A nanobody against a bacterial cytoplasmic protein

A methionine on a β-strand was the most distinctive residue of the site on this target, a bacterial cytoplasmic protein. In the starting model, the nanobody met both its side chain and its backbone. The rest of the site ran along that strand and onto a neighboring helix, with acidic side chains on both.

Target sequence: MKGPWTSSGVETFKVVVGTGVIKLFIPECRSLKEKRAVIRRVISRVRHGFNVSMAEVGENDAWKRCTLGFAIVGNDRGHIDATMNAVMKCVDSLRLADIIDAKMEMINLSVIGGDQYLQEGKFDES

Starting nanobody (VHH, 122 residues): QVQLQESGGGLVQAGGSLRLSCAKSGRSSWVLGMGWFRQAPGKEREFVAAIRFSGGRTNYADSVKGRFTILRDKGMNTAYLQMNSLEPEDTAVYYCAALVVLFGGGGPQLFWGQGTQVTVSS

Predicted complex (target, then binder):
Amino acid sequence: MKGPWTSSGVETFKVVVGTGVIKLFIPECRSLKEKRAVIRRVISRVRHGFNVSMAEVGENDAWKRCTLGFAIVGNDRGHIDATMNAVMKCVDSLRLADIIDAKMEMINLSVIGGDQYLQEGKFDES
Amino acid sequence: QVQLQESGGGLVQAGGSLRLSCAKSGRSSWVLGMGWFRQAPGKEREFVAAIRFSGGRTNYADSVKGRFTILRDKGMNTAYLQMNSLEPEDTAVYYCAALVVLFGGGGPQLFWGQGTQVTVSS
């Protein structure tokens, strides 16, 4: 006999979050104003082409360095993987800055079942 | 799984040339850079050359400067080591290395090729 918490009869939504940081070097940058213009342009081009949240998150640099953070939400790990790759290609292809380092994570939020417990009234103590 | 495919080694006369190739295949990832190290019998492994794929900056060991050139492919998965004016002292097993960011794998990870023999006869 199946218990009320088996995958049978429980609807599970797959949520995948891809997130990471990208360290940039701007070899021809000569001022903070010039850096801000480059960063603004990179973020704008990425957000135009992709459904991502992206922002500058590093600040301890000379005018030639920047750290960008980003997040992408979707329902398929393969698609998120491909989108992260495409974002990296987009950033590099702009020729506005060099990618000198990166770190990438994926987070699964695939299990949604709290309401099922309450609806079925299963509060066993053991 | 990331795999590095190496080719281009062999036997060559002193003064000759060889081109080594290293191609990354396998799971989707971002290559920060590639390089070569070499190891002669009875000696420690030593750095030869490296290239950053974004921006193209290169570094060379002093012993190969002016003779070796490291290049990258536009596809961002392959590097080449052009070795000119080869000397018997360049005889070694040459190992490709790649610094790779896996999507979902955290920070950069280092992968090694299997090595390829380069023999320079006098």

All structures and outcomes here were computed by structure prediction, and none was measured. Residues are numbered sequentially along each chain, without an antibody numbering scheme.

The methionine was target M104. At the start, binder G104, G105 and G106 in CDR3 formed hydrogen bonds with its backbone, while binder V101 and F103 lay against its side chain. In CDR1, binder S28, W30 and L32 reached from the target helix to the strand, and binder S54 in CDR2 sat between target D92 and I99. Each step mutated the parent sequence, meaning the best design up to that point.

Step 1. The predicted outcome of F103Y was a gain in binding. Binder F103, in CDR3, had rested against target D81, M84, N85 and M88 on the helix and M104 on the strand. Tyrosine kept all of these contacts and added a hydrogen bond to target N85, while binder S54 came to lie against target D98. The hydroxyl probably suited a patch where methionines bordered polar side chains, since it supplied a bonding partner without giving up the ring. Y103 entered the parent sequence.

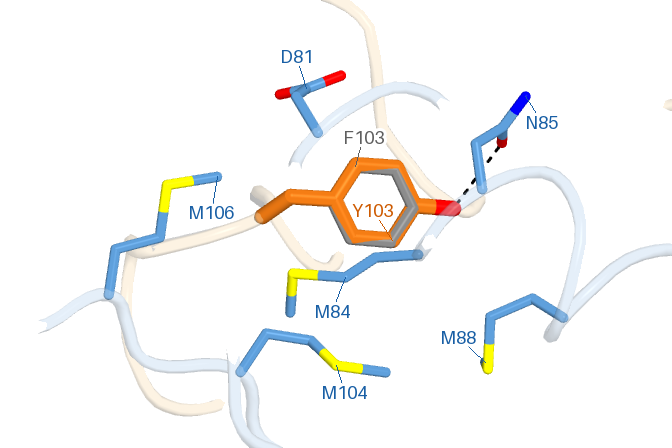
F103Y is shown near target D81, M84, N85, M88 and M104, with the old side chain gray, the new one orange and target residues blue. Throughout, dashed lines are the polar contacts of just the one model drawn; a bond that most other predictions lack is treated as absent in the text.

Step 2. For S54R, the predicted binding outlook was strongly negative. Binder S54 had made hydrogen bonds to target D92 and the backbone of I99, and had nestled against D98 and I99. Arginine formed a salt bridge with target D92, but it lost hold of I99 and came close to the like charge of target R95. Binder S28 also lost its bond to target D81. A small hydroxyl able to link helix and strand appeared to serve better here than a long cation. The parent kept S54.

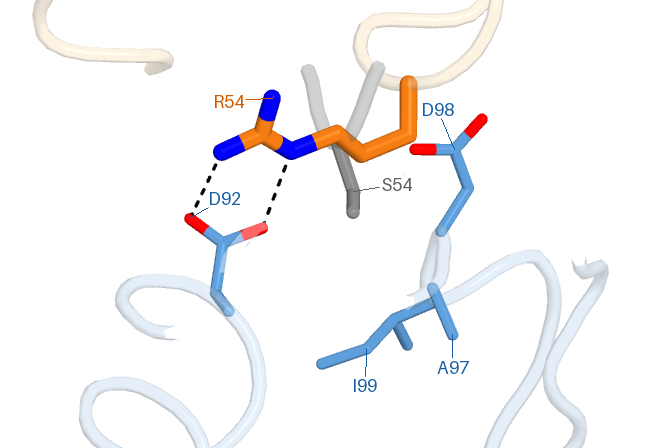
S54R is shown beside target D92, A97, D98 and I99.

Step 3. Relative to the parent sequence, L32K was predicted to disfavor complex formation heavily. Binder L32, in CDR1, had leaned on target D101, and lysine turned that contact into a salt bridge. However, binder W30 left target K89 and D92 for D101 and A102, and binder S28 lost its bond to target D81. The new charge pair seemed to come at the cost of CDR1's seat on the helix. Leucine was retained.

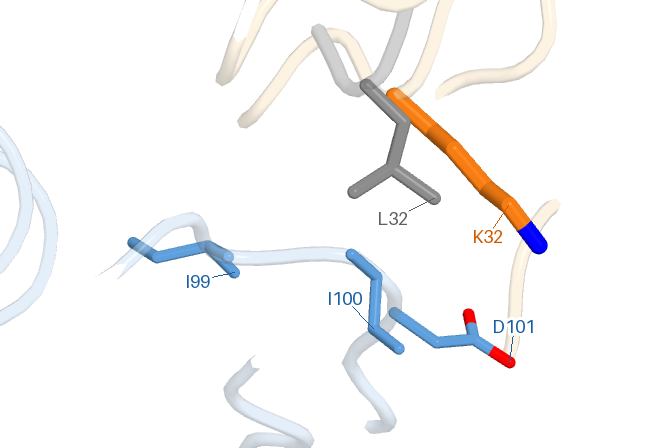
L32K is shown with target I99, I100 and D101.

Step 4. With S28D, predicted affinity was greatly diminished. The hydrogen bond from binder S28 to target D81 gave way to a close approach between two carboxylates, and their repulsion was the likely cause. The rest of the interface shifted too: binder W30 lost target D92 and I99, and binder S54 lost target D98. New contacts from binder Y103 to target D81 and E105, and from binder V101 to target K103, did not compensate. The mutation was dropped.

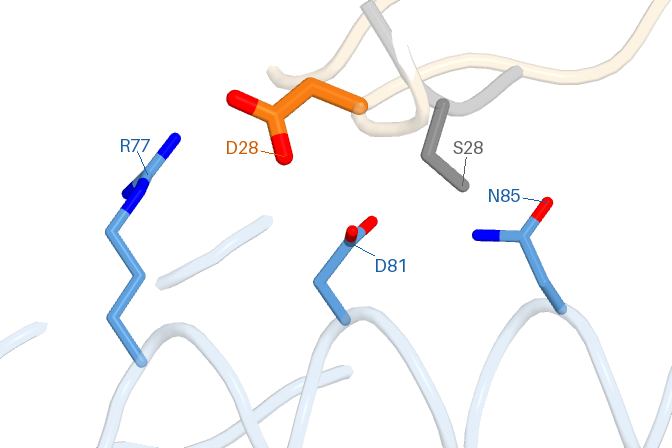
S28D is shown near target R77, D81 and N85.

Step 5. S28R/S54A/G55E/P108I lowered predicted affinity sharply. The model could not place this variant reliably, so its contacts were unknown. In the parent, binder S28 and S54 had supplied hydrogen bonds, binder G55 had grazed target D98, and binder P108 had grazed target D101 and A102. Removing the hydroxyl at 54 and putting an acid near target D98 were plausible liabilities, but neither was tested alone. None of these mutations was kept.

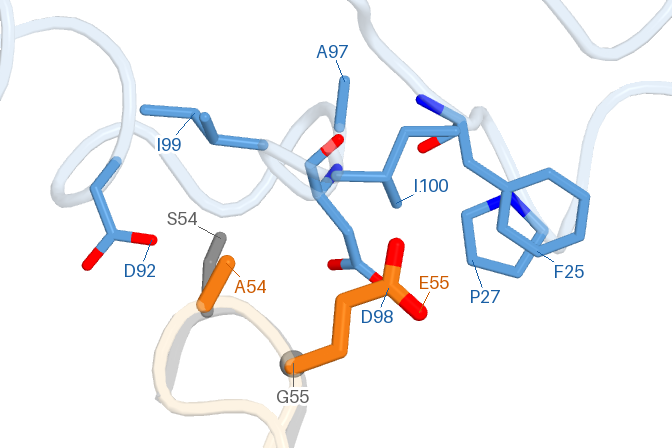
S54A and G55E are shown on the variant laid onto the parent's pose, near target D92, A97, D98 and I99.

Step 6. The predicted effect of W30V on binding was highly unfavorable. Binder W30, in CDR1, had spanned target M88, K89 and D92 on the helix and I99 on the strand. With valine, no dependable binding arrangement emerged. Valine is also hydrophobic but is much smaller, which suggested that the breadth of the indole ring was what this surface needed. W30 stayed.

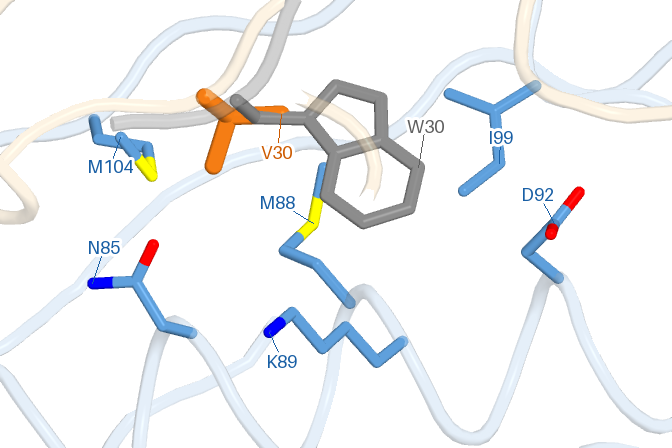
W30V is shown among target N85, M88, K89, D92, I99 and M104.

Step 7. The computed outcome of R57T was no real change in binding. Binder R57, in CDR2, had only brushed target F25, and threonine made no lasting contact with the target. Nearby, binder R52 settled against target I100. Position 57 appeared to be peripheral, with little resting on its length or charge. The parent sequence went forward unchanged.

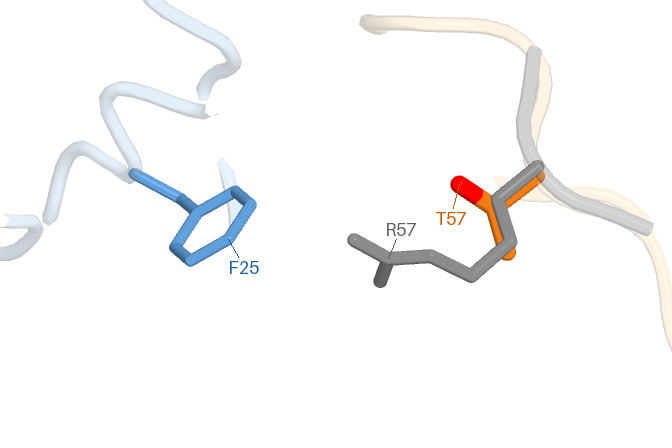
R57T is shown with target F25.

Step 8. The predicted outlook for P108R was positive. Binder P108, in CDR3, had made only glancing contact with target D101 and A102. Arginine lay along target D101 and formed a salt bridge with it. Binder K74, in the framework, also gained a salt bridge with target D92, although binder Y103 lost contact with target M88. Lysine at binder position 32 had paired with the same D101, so the difference was probably the direction of approach: from 108, a cation could reach the acid without displacing W30. R108 joined the parent sequence.

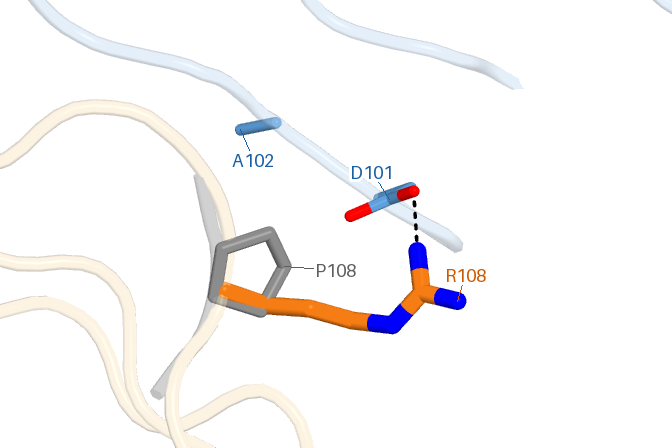
P108R is shown beside target D101 and A102.

Step 9. Relative to the new parent, G106S was predicted to disfavor complex formation. Binder G106 had made a backbone hydrogen bond with target M104. Serine lost that bond and only skimmed target K103 and M104. Glycine can adopt backbone angles that are costly for other residues, and CDR3 may have needed that freedom to lie against the strand. G106 was kept.

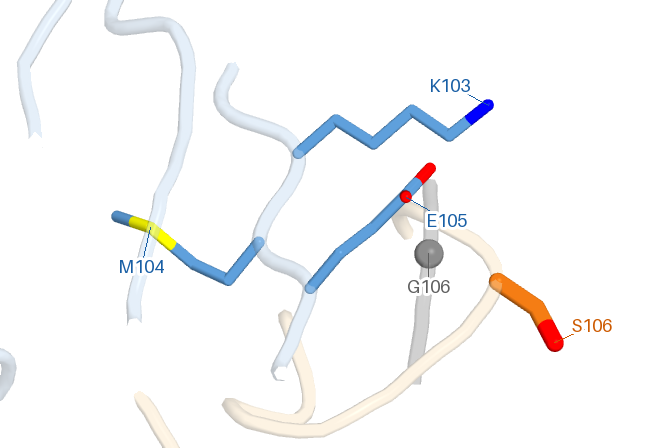
G106S is shown next to target K103, M104 and E105.

Step 10. With L32R, predicted affinity fell far below the parent's. Leucine's contact with target D101 had no clear successor, because the variant could not be positioned with confidence. Together with L32K, this suggested that binder position 32 suited a compact nonpolar side chain better than a long cation, despite the acid beside it. The parent was unchanged.

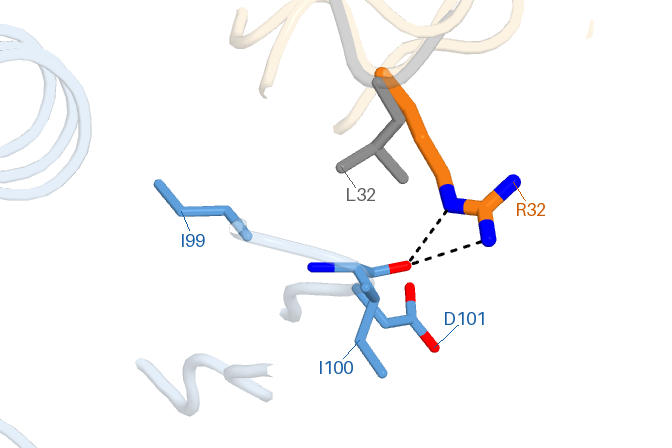
L32R is shown near target I99, I100 and D101.

Step 11. G104T left predicted affinity about where it was. Binder G104 had made a backbone hydrogen bond with target M104, whereas threonine only lightly touched target D81 and M106. Binder G105 lost its own backbone bond to target M104 as well. The contacts did not explain why these losses cost so little, but position 104 seemed more tolerant than position 106. The mutation was not carried forward.

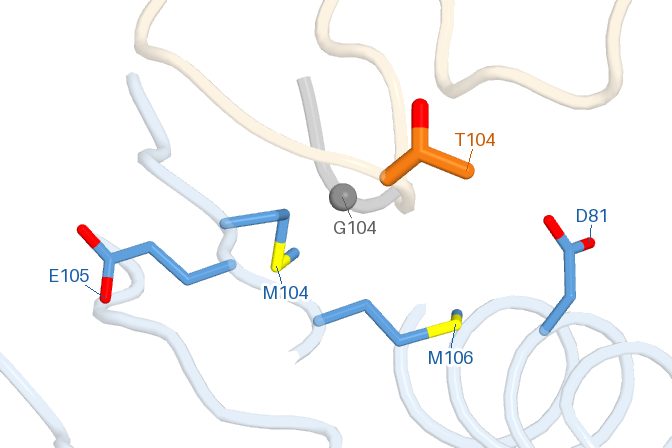
G104T is shown with target D81, M104, E105 and M106.

Step 12. The computed effect of S54F/L102Y/Y103F/G107D on binding was very unfavorable, and the model gave no trustworthy complex. The set removed the hydroxyls through which binder S54 had bonded to target D92 and I99, and binder Y103 to target N85. It also changed binder L102 and G107, which had sat at the fringe of the strand contact. Reversing step 1 probably contributed, but the loss could not be divided among the mutations. All were discarded.

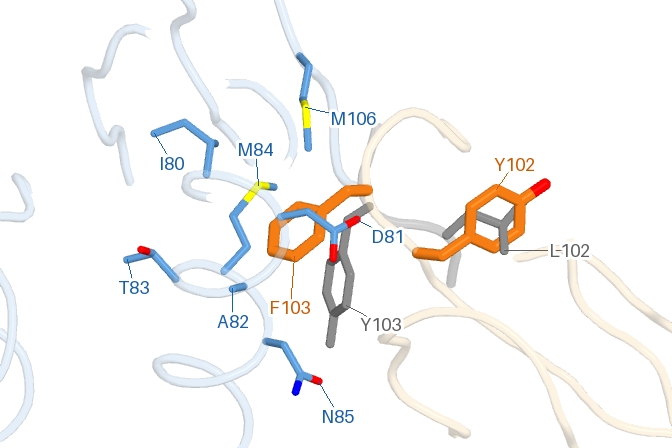
Y103F and L102Y are shown on the variant laid onto the parent's pose, near target D81, M84, N85 and M106.

Step 13. The predicted outcome of S54R/G55S/G104D/R108E was a large loss of binding. No reliable placement was found. S54R had already fared badly alone, and R108E put an acid where the binder had paired with target D101. G104D added another acid near target D81 and E105, while G55S altered a marginal contact with target D98. Several of these could have done harm, and their shares were unknown. The parent stood.

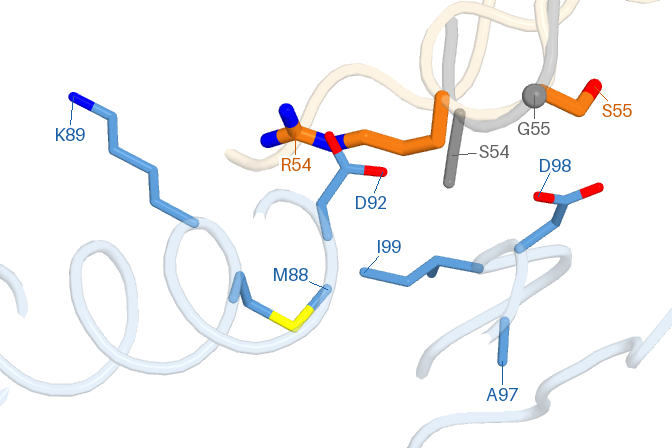
S54R and G55S are shown on the variant laid onto the parent's pose, near target D92, A97, D98 and I99.

Step 14. For L102R, the modelled binding outlook was negative. Leucine and arginine alike made only faint contact with target M104, and the changes appeared elsewhere. Binder Y103 left target N85, bonded to D81 instead and moved against E105 and M106, while binder S54 lost target D98. Position 102 therefore seemed to act indirectly, perhaps by shaping the loop that presented the tyrosine. L102 remained.

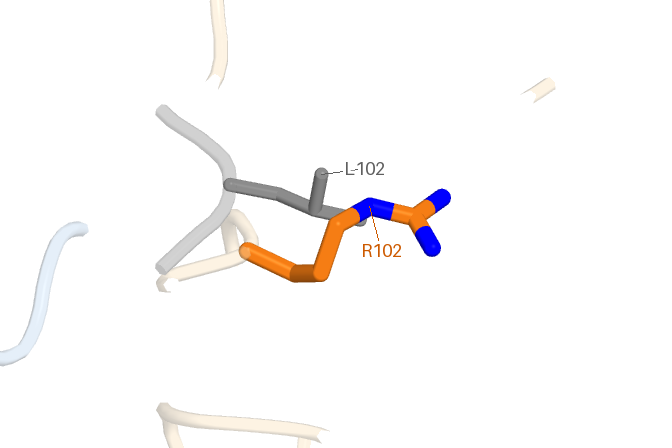
L102R is shown with no target residue close enough to be drawn.

Step 15. Against the parent sequence, L32R/S54T/Y103F/G104N was predicted to disfavor complex formation strongly. The nanobody adopted a different pose. Binder R32 grazed target D98, away from leucine's former partner D101. Binder T54 kept a hydrogen bond to target D92 and lay against D92 and S93, but lost I99. Binder F103 contacted target M84, M88 and M104 and took over a backbone bond to M104, while binder N104 bonded to the backbone of target A102. These plausible contacts did not rescue the variant. L32R, harmful alone, was a likely contributor, and the set was not kept.

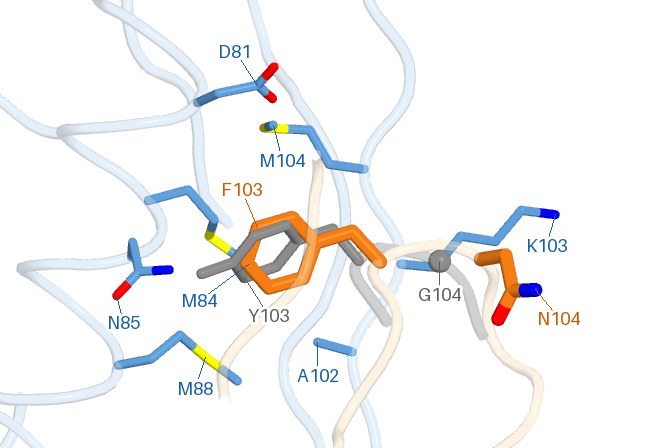
Y103F and G104N are shown with the old binder laid onto the new pose, near target M84, N85, M88, A102 and M104.

Step 16. With G106D, predicted affinity was diminished. As with serine, the backbone bond from binder position 106 to target M104 disappeared. Aspartate only brushed target K103 and formed no salt bridge with it. Since neutral and acidic replacements lost the same bond, the likelier cause was the addition of a side chain rather than its charge. Glycine stayed in the parent.

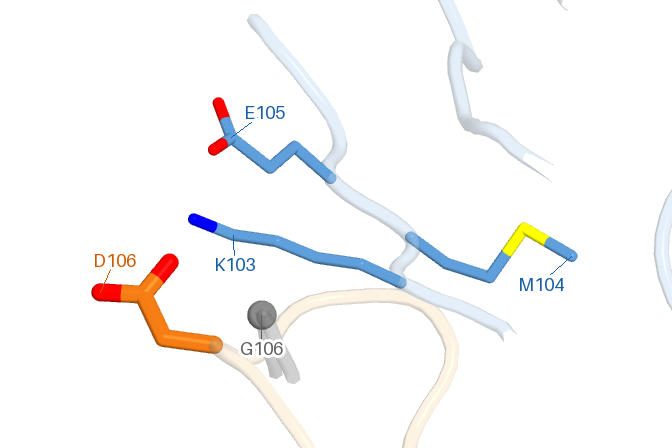
G106D is shown beside target K103, M104 and E105.

Step 17. S28G/S29F/F53W/G104S raised predicted affinity. Binder G28 gave up serine's hydrogen bond to target D81. Binder F29 only skirted target N85, as serine had, and position 53 had no steady target contact with either ring. Binder S104 traded the backbone bond to target M104 for light contacts with R77, M104, E105 and M106, and binder G105 lost its backbone bond too. Binder V101 left target M104, while binder Y103 left target D81 and gained a backbone hydrogen bond with target E105. That new pairing may have helped, but the contacts did not clearly account for the gain, and no single mutation could be credited. The whole set entered the parent sequence.

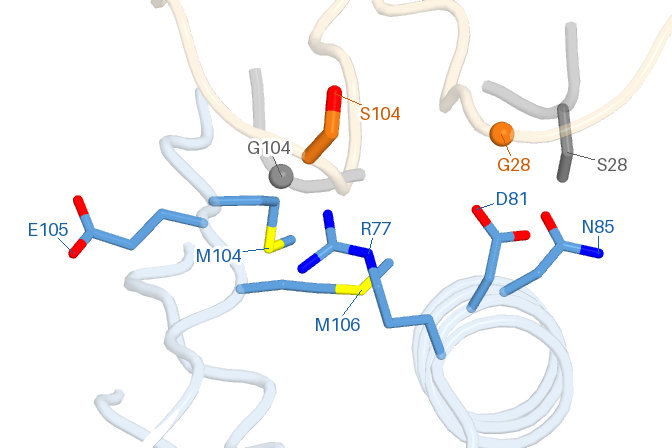
G104S and S28G are shown near target R77, D81, N85, M104, E105 and M106.

Step 18. The predicted effect of G28N/R52N/S54N/Y103Q on binding was severely unfavorable, with no credible complex to inspect. Binder G28 and R52 had been only lightly engaged, with target D81 and I100 respectively. Binder S54 and Y103 had been central, so losing the small hydroxyl and the aromatic ring was the more plausible cause, though neither change was isolated. The parent was retained.

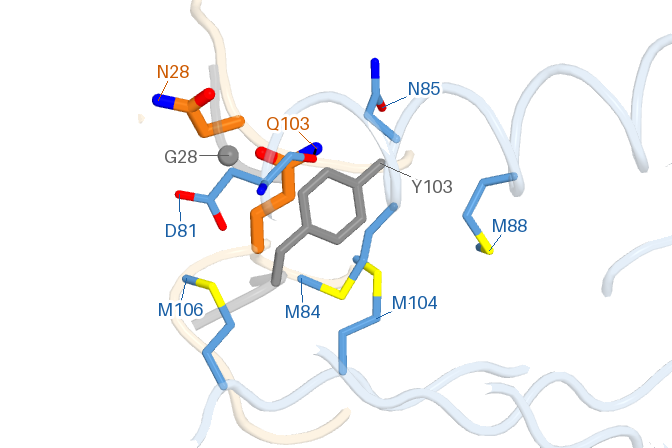
Y103Q and G28N are shown near target D81, M84, N85, M88, M104 and M106.

The best design overall came from step 17 and carried S28G/S29F/F53W/F103Y/G104S/P108R. Its predicted binding was far better than that of the start, and its interface was modelled with confidence.

Final sequence: QVQLQESGGGLVQAGGSLRLSCAKSGRGFWVLGMGWFRQAPGKEREFVAAIRWSGGRTNYADSVKGRFTILRDKGMNTAYLQMNSLEPEDTAVYYCAALVVLYSGGGRQLFWGQGTQVTVSS

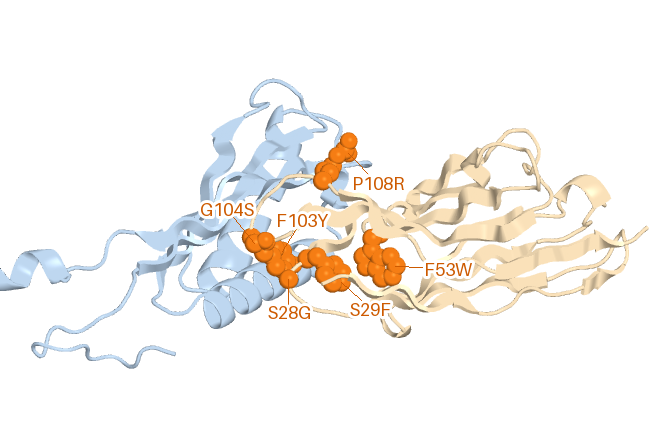
The final complex is shown with the target pale blue, the binder pale orange and the side chains that differ from the start as orange spheres.

The predictions favored a binder that bridged the target's helix and strand with two aromatic residues and a small polar one. Binder W30 supplied a broad ring across target M88, K89, D92 and I99. Binder Y103 lay against target M84, N85 and M104, with a hydrogen bond to N85 and a backbone bond to E105. Binder S54 linked target D92 to the backbone of I99, and every variant that replaced it fared much worse, although only arginine was tested alone. Nonpolar L32 and V101 on the binder supported these by covering target D101 and A102.

Positive charge was favored selectively. Arginine at binder position 108 improved predicted binding and reached target D101 when introduced, though that pairing was not among the final model's main contacts, whereas the salt bridge from binder K74 to target D92 was. Binder position 57 tolerated threonine, and position 104 accepted small hydroxyl side chains. The predictions argued against long cations at binder positions 32, 54 and 102, an acid at 28 facing target D81, a small side chain at 30, and replacing the glycine at 106.